# Nanobody design review: F-box/WD-40 repeat-containing protein At3g52030-like

The target was the F-box/WD-40 repeat-containing protein At3g52030-like from Rosales, possibly a single domain of it.

Target sequence: MAGIKTLCFNPCSHQVFAGTATGYGFCWDLRMGLLWKTRVSQNSVYSMQHQRNDASTLAVGGIDGVLRLLNQNTGEVISRCILDGYLSPSSQNTLGATQRTRGRRLSEDTAIDSILRSCRPPITCLAVGMKKVITTHNSKYIRIWKFD

Starting nanobody (both chains numbered sequentially): QVQLVESGGGSVQAGGSLRLSCAASGYTSSIKIMGWFRQAPGKEREGVAALRTGNGYTYYADSVKGRFTVSLDNAKNTVYLQMNSLKPEDTALYYCAALVDGLRPVTSASSYNYWGQGTQVTVSA

This is the structural model for those sequences.
């Protein structure tokens, strides 16, 4: 049995999303019941957040350091992304300083284990804004993702 | 045992409407979710819509949201699928399905215990 590590709620759709220590994602509709259960990754899911301006998308991050975007309604993985460099280093060595990063989308057949762990530090927490994805990685910086 | 019989399929031009019916018989009190699935030639069966019998709450796939409506007539044990603004992409064999274990995923065909024979819907351009 897998422990639940994270949850989020989309009040517009009445859907609750949960991620587990063993890499599963779940979606419950509060009135309909369990909508989907999907193995998102082989390793722990630490954070998930629905996208407010796009009711179809759910962002998921965990120990493997891959940012995944899922269809909220089906649990299907739409894309997988990793950090691909830093755009503006922080000028301050201060806890919580922000750093802009470039995101790179992975091809569907890319094996995650083929990517160096230093290139995919665990995603411990994430948040989504209007056009931004923001993550933390057990460092003092908050990462702001930019996708070209 | 539960038996499901679909009806109402047919041919229609794009932009048209059809209403499918699924009459349930047998031990219908066991049914928690009534679902509609469809399968186009050469494709996998996909979930279209579902209704929870206890509270009437509904679910729709993104591809049909706003165009299709599922409803239930408890007196007749019949679930309906009203399909409006039909597109050629909606052409498929449509199946009614019943789910008795309310803890199984509503969107997964493997969750459903009973299936109808299917009714064909063809939408021409």

Every structure and binding change described here was computed for the variant concerned, not measured.

## CDR contacts along target residues 31 to 35

Round 1 tried I33Y/L51F/Y59H/L103F. The binder's Ile33 had rested on target Met32, while its Leu51 and Leu103 only grazed target Met32 and Leu34, respectively. Its Tyr59 had packed against target Met32, Leu35 and Asn73 and hydrogen-bonded to the Asn73 backbone. With these substitutions in place, the binder was predicted to fall far short of the starting design. No reliable complex emerged. Three larger rings may have crowded the site, but no single substitution could be blamed.

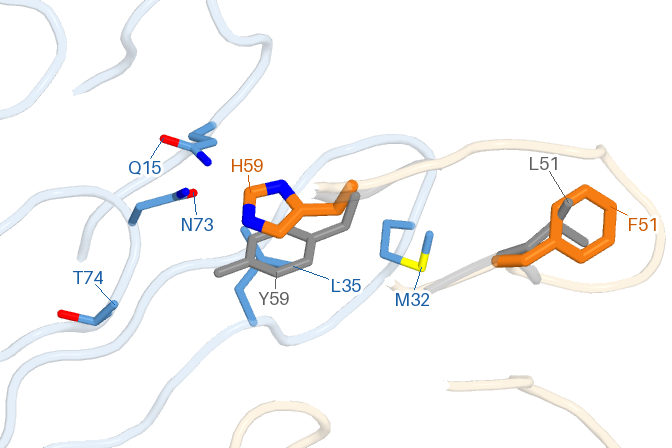
Y59H and L51F laid onto the earlier pose near target Met32, Leu35 and Asn73, with old side chains gray, new ones orange and target residues blue. Only one of the repeated predictions is pictured each time, with dashes for its possible hydrogen bonds; a bond that most other predictions lack is treated as absent in the text.

Round 2 made Y57I in CDR2, where the tyrosine had lain against target Arg31. Predicted affinity dropped sharply, and the binder found no convincing position. An aromatic face can stack on arginine's flat, charged end, which branched isoleucine probably could not reproduce.

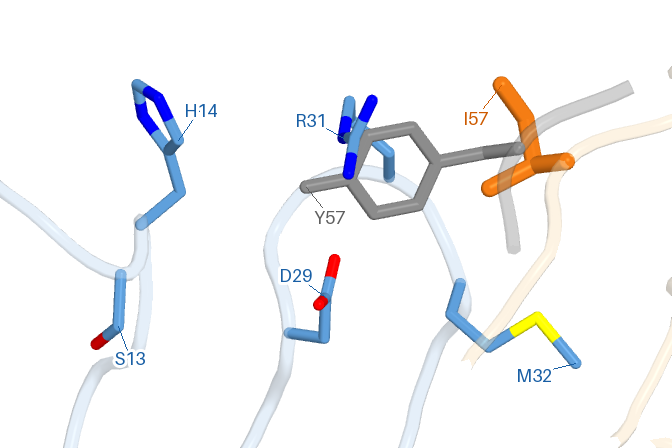
Y57I beside target Asp29, Arg31 and Met32.

Round 3 combined A50L/T107I. The binder's Ala50 had skimmed target Met32. Its Thr107, in CDR3, had packed on target Leu35, shared a backbone-to-backbone hydrogen bond with it and made a second hydrogen bond to its backbone. The modelling suggested that this variant would bind more avidly, and it became the current lead.

Ile107 gave up the second bond but kept the backbone pairing, and its packing spread from Leu35 to target Trp36 and Thr74. Leu50 remained marginal, and binder Val106 lost its packing on Met32. Wider nonpolar contact at 107 was a plausible source of the gain, although neither substitution was tested alone.

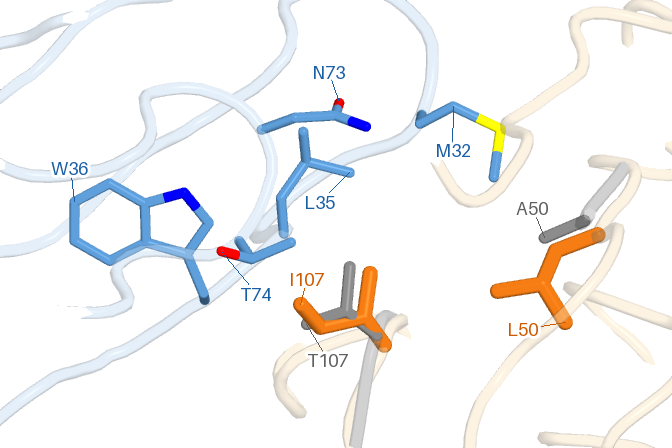
T107I and A50L with target Met32, Leu35, Trp36 and Thr74.

Round 4 tested P105A, replacing a CDR3 proline that sat against target Leu34. With alanine in place, the binder was predicted to roughly match the current lead, which was retained. Ala105 still touched Leu34, so the proline ring appeared dispensable.

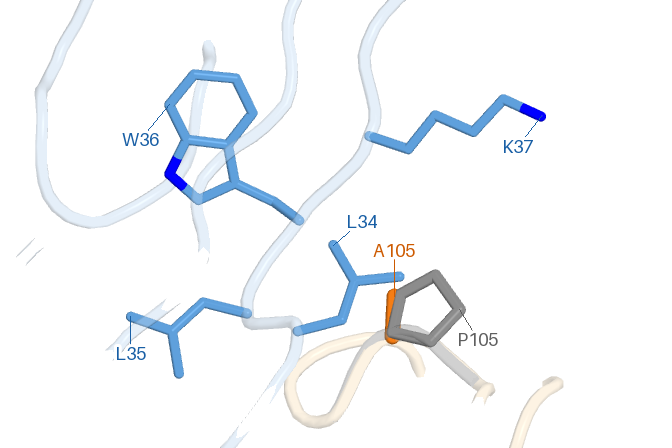
P105A next to target Leu34 and Trp36.

## CDR2 around target Arg31 and Met32

Round 5 introduced R52L/Y57D/T58H/V106I. The binder's Arg52 had hydrogen-bonded to the backbone of target Arg31 and Met32 and packed on Met32. Its Tyr57 had contacted both residues, its Thr58 had brushed Met32, and its Val106 had paired backbones with target Leu34 and Leu35 while packing on Leu34. The variant was expected to bind much less avidly, and it had no dependable pose. Removing both arginine's hydrogen-bond donors and the tyrosine ring may have undone the hold on this target loop, though the four effects could not be separated.

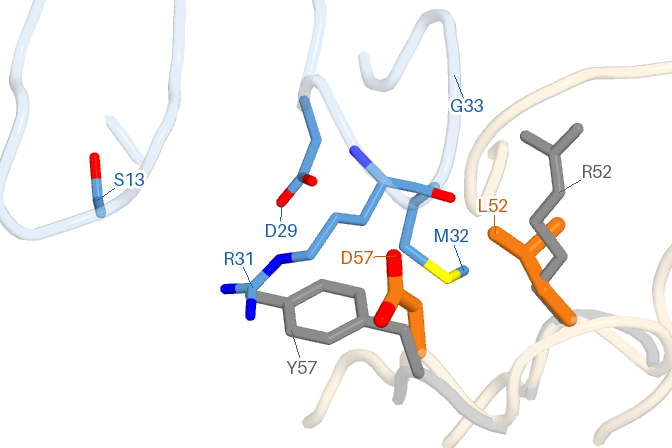
Y57D and R52L laid onto the earlier pose by target Arg31, Met32 and Gly33.

Round 6 made Y57K/Y59R, exchanging the binder tyrosine on target Arg31 and Met32 and the one spanning target Met32, Leu35 and Asn73. With both in place, the binder was predicted to underperform the current lead badly. Its placement was unresolved. Flexible cations were probably poor stand-ins for two rings, especially near positively charged Arg31.

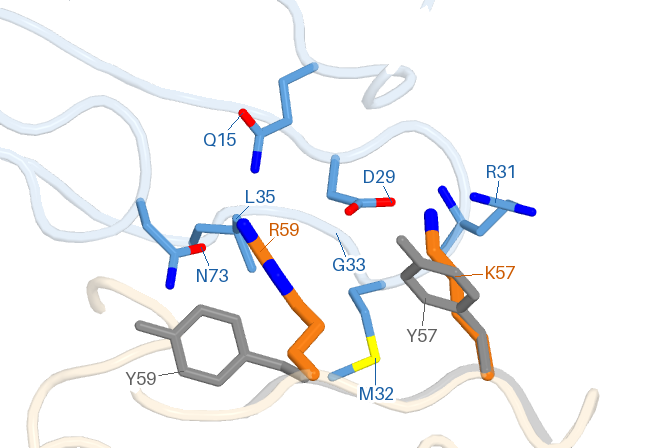
Y59R and Y57K laid onto the earlier pose among target Arg31, Met32, Leu35 and Asn73.

Round 7 tried Y57I/T58N, altering the binder's contact with target Arg31 and Met32 along with the neighbouring threonine at the edge of Met32. Computed affinity weakened greatly, again without a credible complex. Y57I alone had done the same to the starting design, so losing the ring may have been enough.

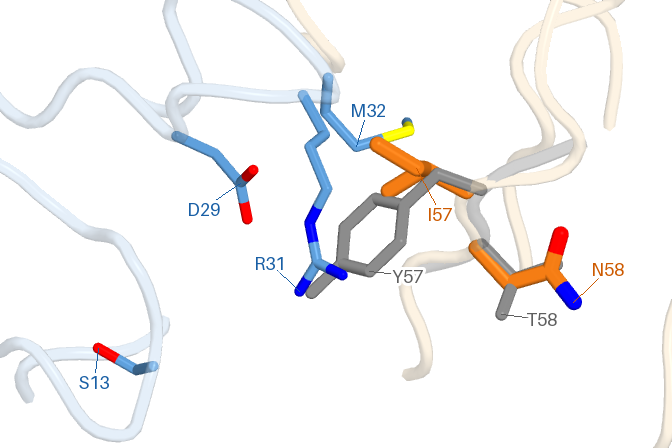
Y57I and T58N laid onto the earlier pose near target Arg31 and Met32.

## CDR3 along the target's Leu34 to Lys37 strand

Round 8 tested P105K at the binder proline resting on target Leu34. The variant was expected to bind far less avidly, and it could not be placed with confidence. Since alanine had been tolerated, lysine itself was the likelier problem. Its charge would have sat beside hydrophobic Leu34 and Trp36 and near the target's own Lys37.

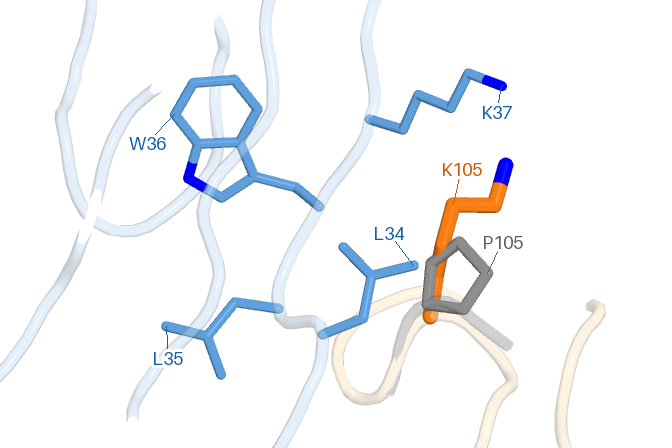
P105K alongside target Leu34, Trp36 and Lys37.

Round 9 combined I33H/V106P. The binder's Ile33 had packed on target Met32, and its Val106 had made backbone hydrogen bonds with target Leu34 and Leu35. With this pair in place, the binder was predicted to trail the current lead by a wide margin, and no trustworthy pose was found. Proline lacks a backbone NH and could have broken the pairing, while histidine put a polar group against methionine. Either might have contributed.

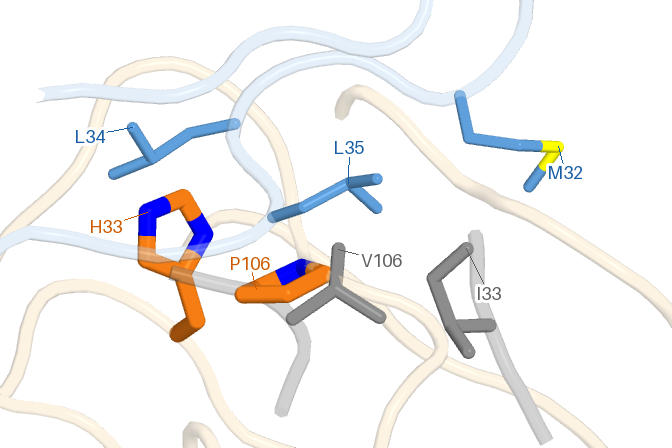
V106P and I33H with target Met32, Leu34 and Leu35.

Round 10 made Y57E/I107V. The binder's Tyr57 had covered target Arg31 and Met32, and its Ile107 had reached target Leu35, Trp36 and Thr74. Predicted affinity fell steeply.

Glu57 formed a salt bridge with Arg31 but no longer touched Met32, and binder Asn55 lost its hydrogen bond to the Arg31 backbone. Val107, one carbon shorter, kept the backbone pairing and its packing on Leu35 and Trp36 but missed Thr74. The new charge pair evidently did not make up for the combined losses.

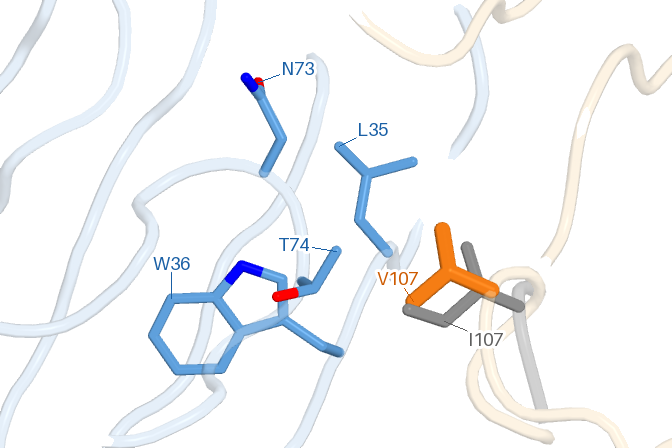
I107V by target Leu35, Trp36 and Thr74.

Round 11 tried I107P, at the binder residue whose backbone paired with target Leu35 and whose side chain met Leu35, Trp36 and Thr74. The modelling pointed to much less avid binding and gave no settled complex. Threonine, isoleucine and valine had all kept the backbone bond, so proline's missing NH and restricted geometry were the likely causes.

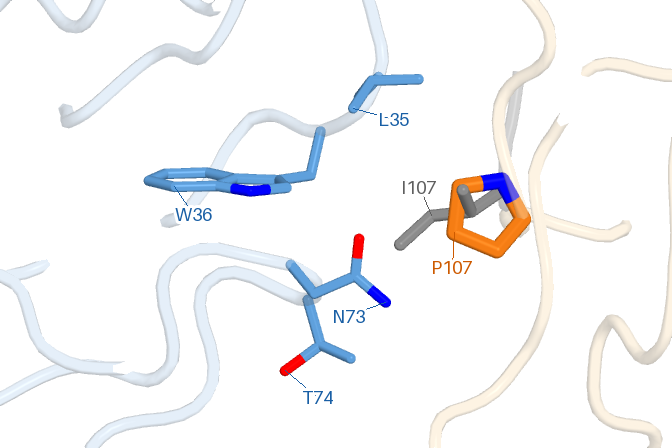
I107P laid onto the earlier pose near target Leu35, Trp36 and Thr74.

## The binder's contacts with target Met32 and Leu34

Round 12 introduced R52W/R104I. The binder's Arg52 had bonded to the backbone of target Arg31 and Met32, whereas its Arg104 had hardly reached target Leu34. With both replaced, the binder was predicted to do far worse than the current lead, and its position was uncertain. Rigid tryptophan probably could not copy the bonds made at 52, although R104I may also have mattered.

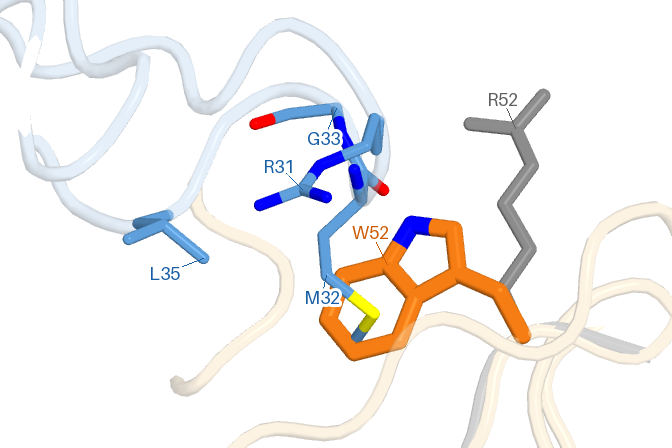
R52W laid onto the earlier pose beside target Arg31, Met32 and Gly33.

Round 13 tested R52M alone, changing the same binder arginine that packed on target Met32 and bonded to the adjoining backbone. Computed affinity dropped heavily, with no reliable pose. Methionine is long and flexible but has neither a charge nor a side-chain hydrogen-bond donor. Together with the leucine and tryptophan variants, this suggested that nonpolar packing could not replace arginine's polar end.

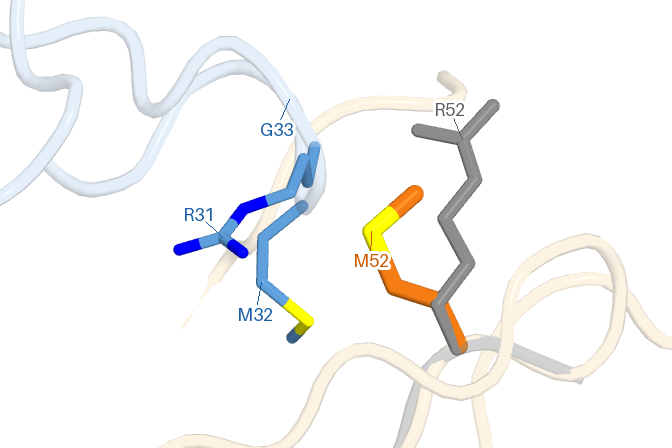
R52M laid onto the earlier pose near target Arg31, Met32 and Gly33.

Round 14 combined L50P/P105K, at binder residues that had grazed target Met32 and packed on target Leu34, respectively. Much less avid binding was expected, and no convincing complex formed. P105K had already had that effect alone, so little could be learned about proline at 50.

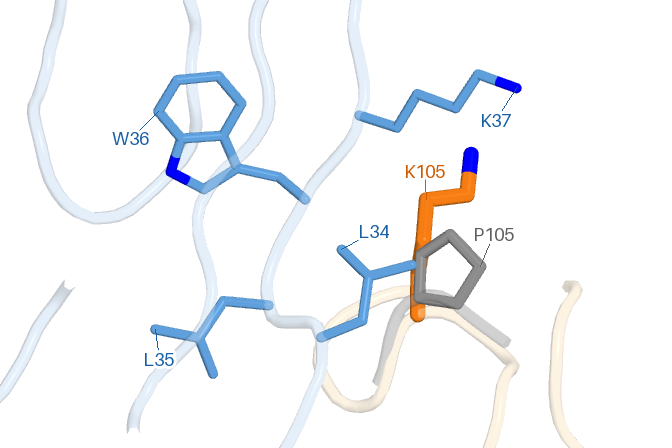
P105K near target Leu34, Trp36 and Lys37.

## Target Asn73 and the adjacent strand

Round 15 made Y59W. The binder's tyrosine had packed on target Met32, Leu35 and Asn73 and hydrogen-bonded to both the backbone and side chain of Asn73. With tryptophan in place, the binder was predicted to outperform the current lead, and the substitution was carried forward.

Trp59 kept both hydrogen bonds and the packing on Leu35 and Asn73, but lost Met32. With no new partners, the contacts did not explain the gain. The broader ring may simply have fitted this partly nonpolar, partly polar patch more closely.

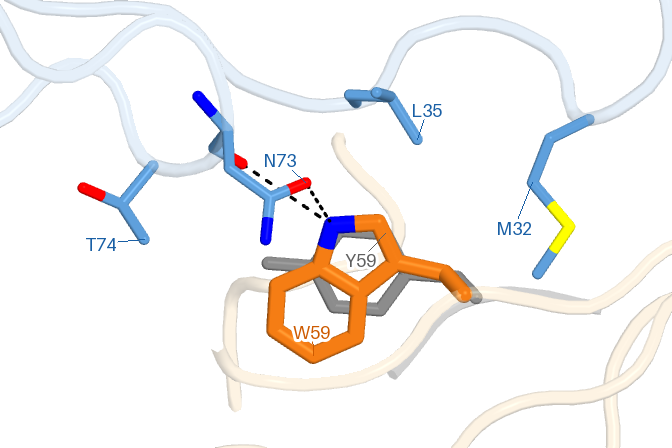
Y59W among target Met32, Leu35, Asn73 and Thr74.

Round 16 tried W59Y/R104Y/P105L/V106L. The binder's Trp59 had engaged target Leu35 and Asn73, and its Arg104 had skimmed target Leu34. Its Pro105 had packed on target Leu34 and Trp36, and its Val106 had both packed and paired backbones with Leu34 and Leu35. Predicted affinity weakened greatly.

Tyr59 regained target Met32, Tyr104 stayed peripheral, and binder Asp62 gained packing on target Asn73. Leu105 extended to target Lys37, and Leu106 to target Met32 and Gly33, but Leu106 lost the backbone bond with Leu35. Reversing Y59W and loosening the strand pairing may together have outweighed the extra packing.

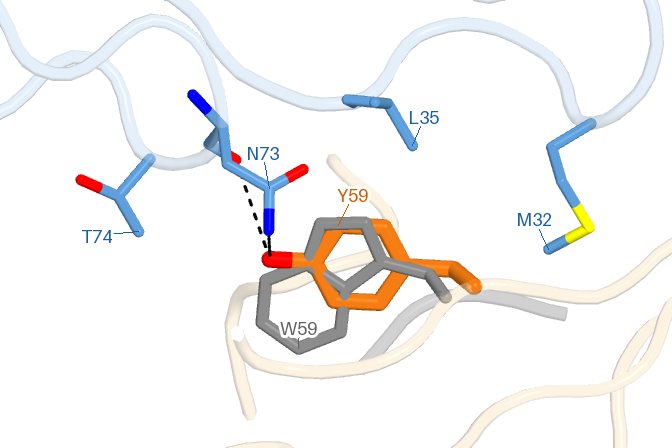
W59Y with target Met32, Leu35 and Asn73.

## The rim of the interface and target Trp36

Round 17 made T58S/V100I. The binder's Thr58 had only brushed target Met32, and its Val100 had made no persistent contact. The variant was expected to bind about as before, so the current lead stayed. Both new residues were equally peripheral, which probably explained the tolerance.

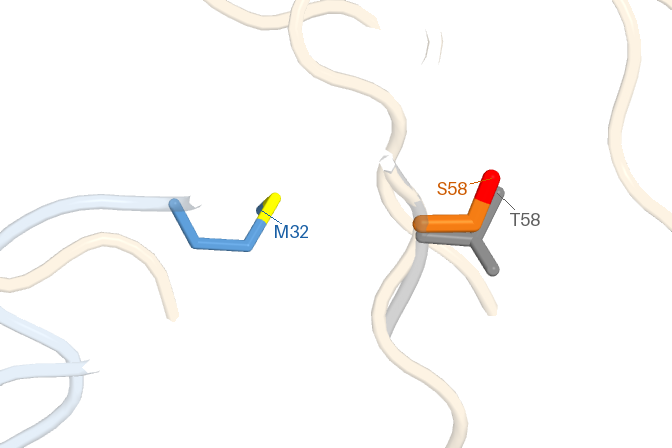
T58S near target Met32.

Round 18 introduced V100I/G102P/P105Y/S108Y in CDR3. Of these binder residues, only Pro105 had steadily touched the target, at Leu34 and Trp36. With all four in place, the binder was predicted to outperform the current lead, and it took over.

Tyr105 packed along target Leu34, Leu35, Trp36 and Lys37. Tyr108 lay against Trp36 and hydrogen-bonded to the Lys37 backbone. Pro102 just reached Leu34 and may have stiffened the loop, while Ile100 still made no steady contact. The two tyrosines plausibly helped by covering more of the strand, but neither was tested alone.

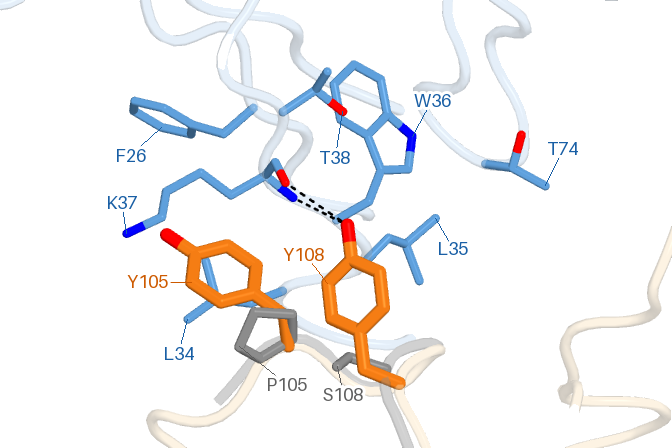
P105Y and S108Y along target Leu34, Leu35, Trp36 and Lys37.

## The resulting design

The best design overall came from round 18 and carried A50L/Y59W/V100I/G102P/P105Y/T107I/S108Y. Its modelled interface was confident, and it was predicted to bind far better than the starting nanobody.

Its sequence: QVQLVESGGGSVQAGGSLRLSCAASGYTSSIKIMGWFRQAPGKEREGVALLRTGNGYTWYADSVKGRFTVSLDNAKNTVYLQMNSLKPEDTALYYCAALIDPLRYVIYASSYNYWGQGTQVTVSA

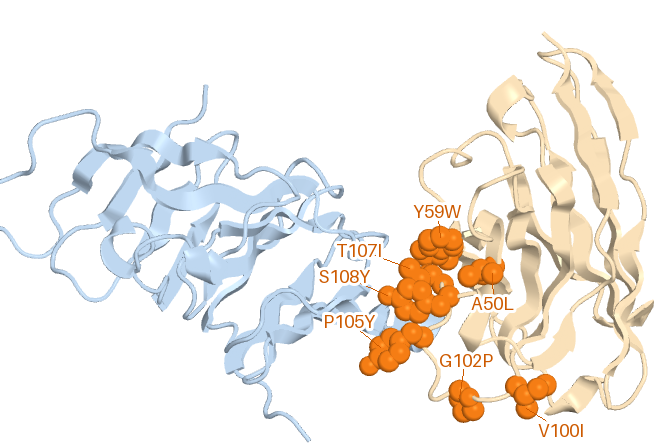
The whole final complex, with the target pale blue, the binder pale orange and the side chains that differ from the start as orange spheres.

## What this target wants from a binder

Along target Leu34 to Lys37, the predictions favored backbone pairing covered by nonpolar and aromatic side chains. Binder Val106 and Ile107 supplied the pairing, with isoleucine also reaching target Trp36 and Thr74. Position 105 tolerated alanine, but the best design had tyrosines at 105 and 108, both against Trp36.

At target Arg31 and Met32, they favored keeping binder Arg52 and Tyr57, supported by Ile33 on Met32 and Asn55 on the Arg31 backbone. Arg52 showed only packing in the final model, so its hydrogen bonds may not be the whole explanation. At target Leu35 and Asn73, they favored a large aromatic that can donate a hydrogen bond at binder position 59, with tryptophan ahead of tyrosine. The binder's framework added hydrogen bonds to Asn73 through the Tyr60 backbone, and to target Asn71 and Asn73 through Asp62.

The predictions argued against hydrophobic replacements for binder Arg52, aliphatic or charged residues at 57, lysine at 105 and proline at 107. Every variant that altered Val106 also fared badly, though always alongside other substitutions. Conservative changes at binder positions 58 and 100 made little predicted difference.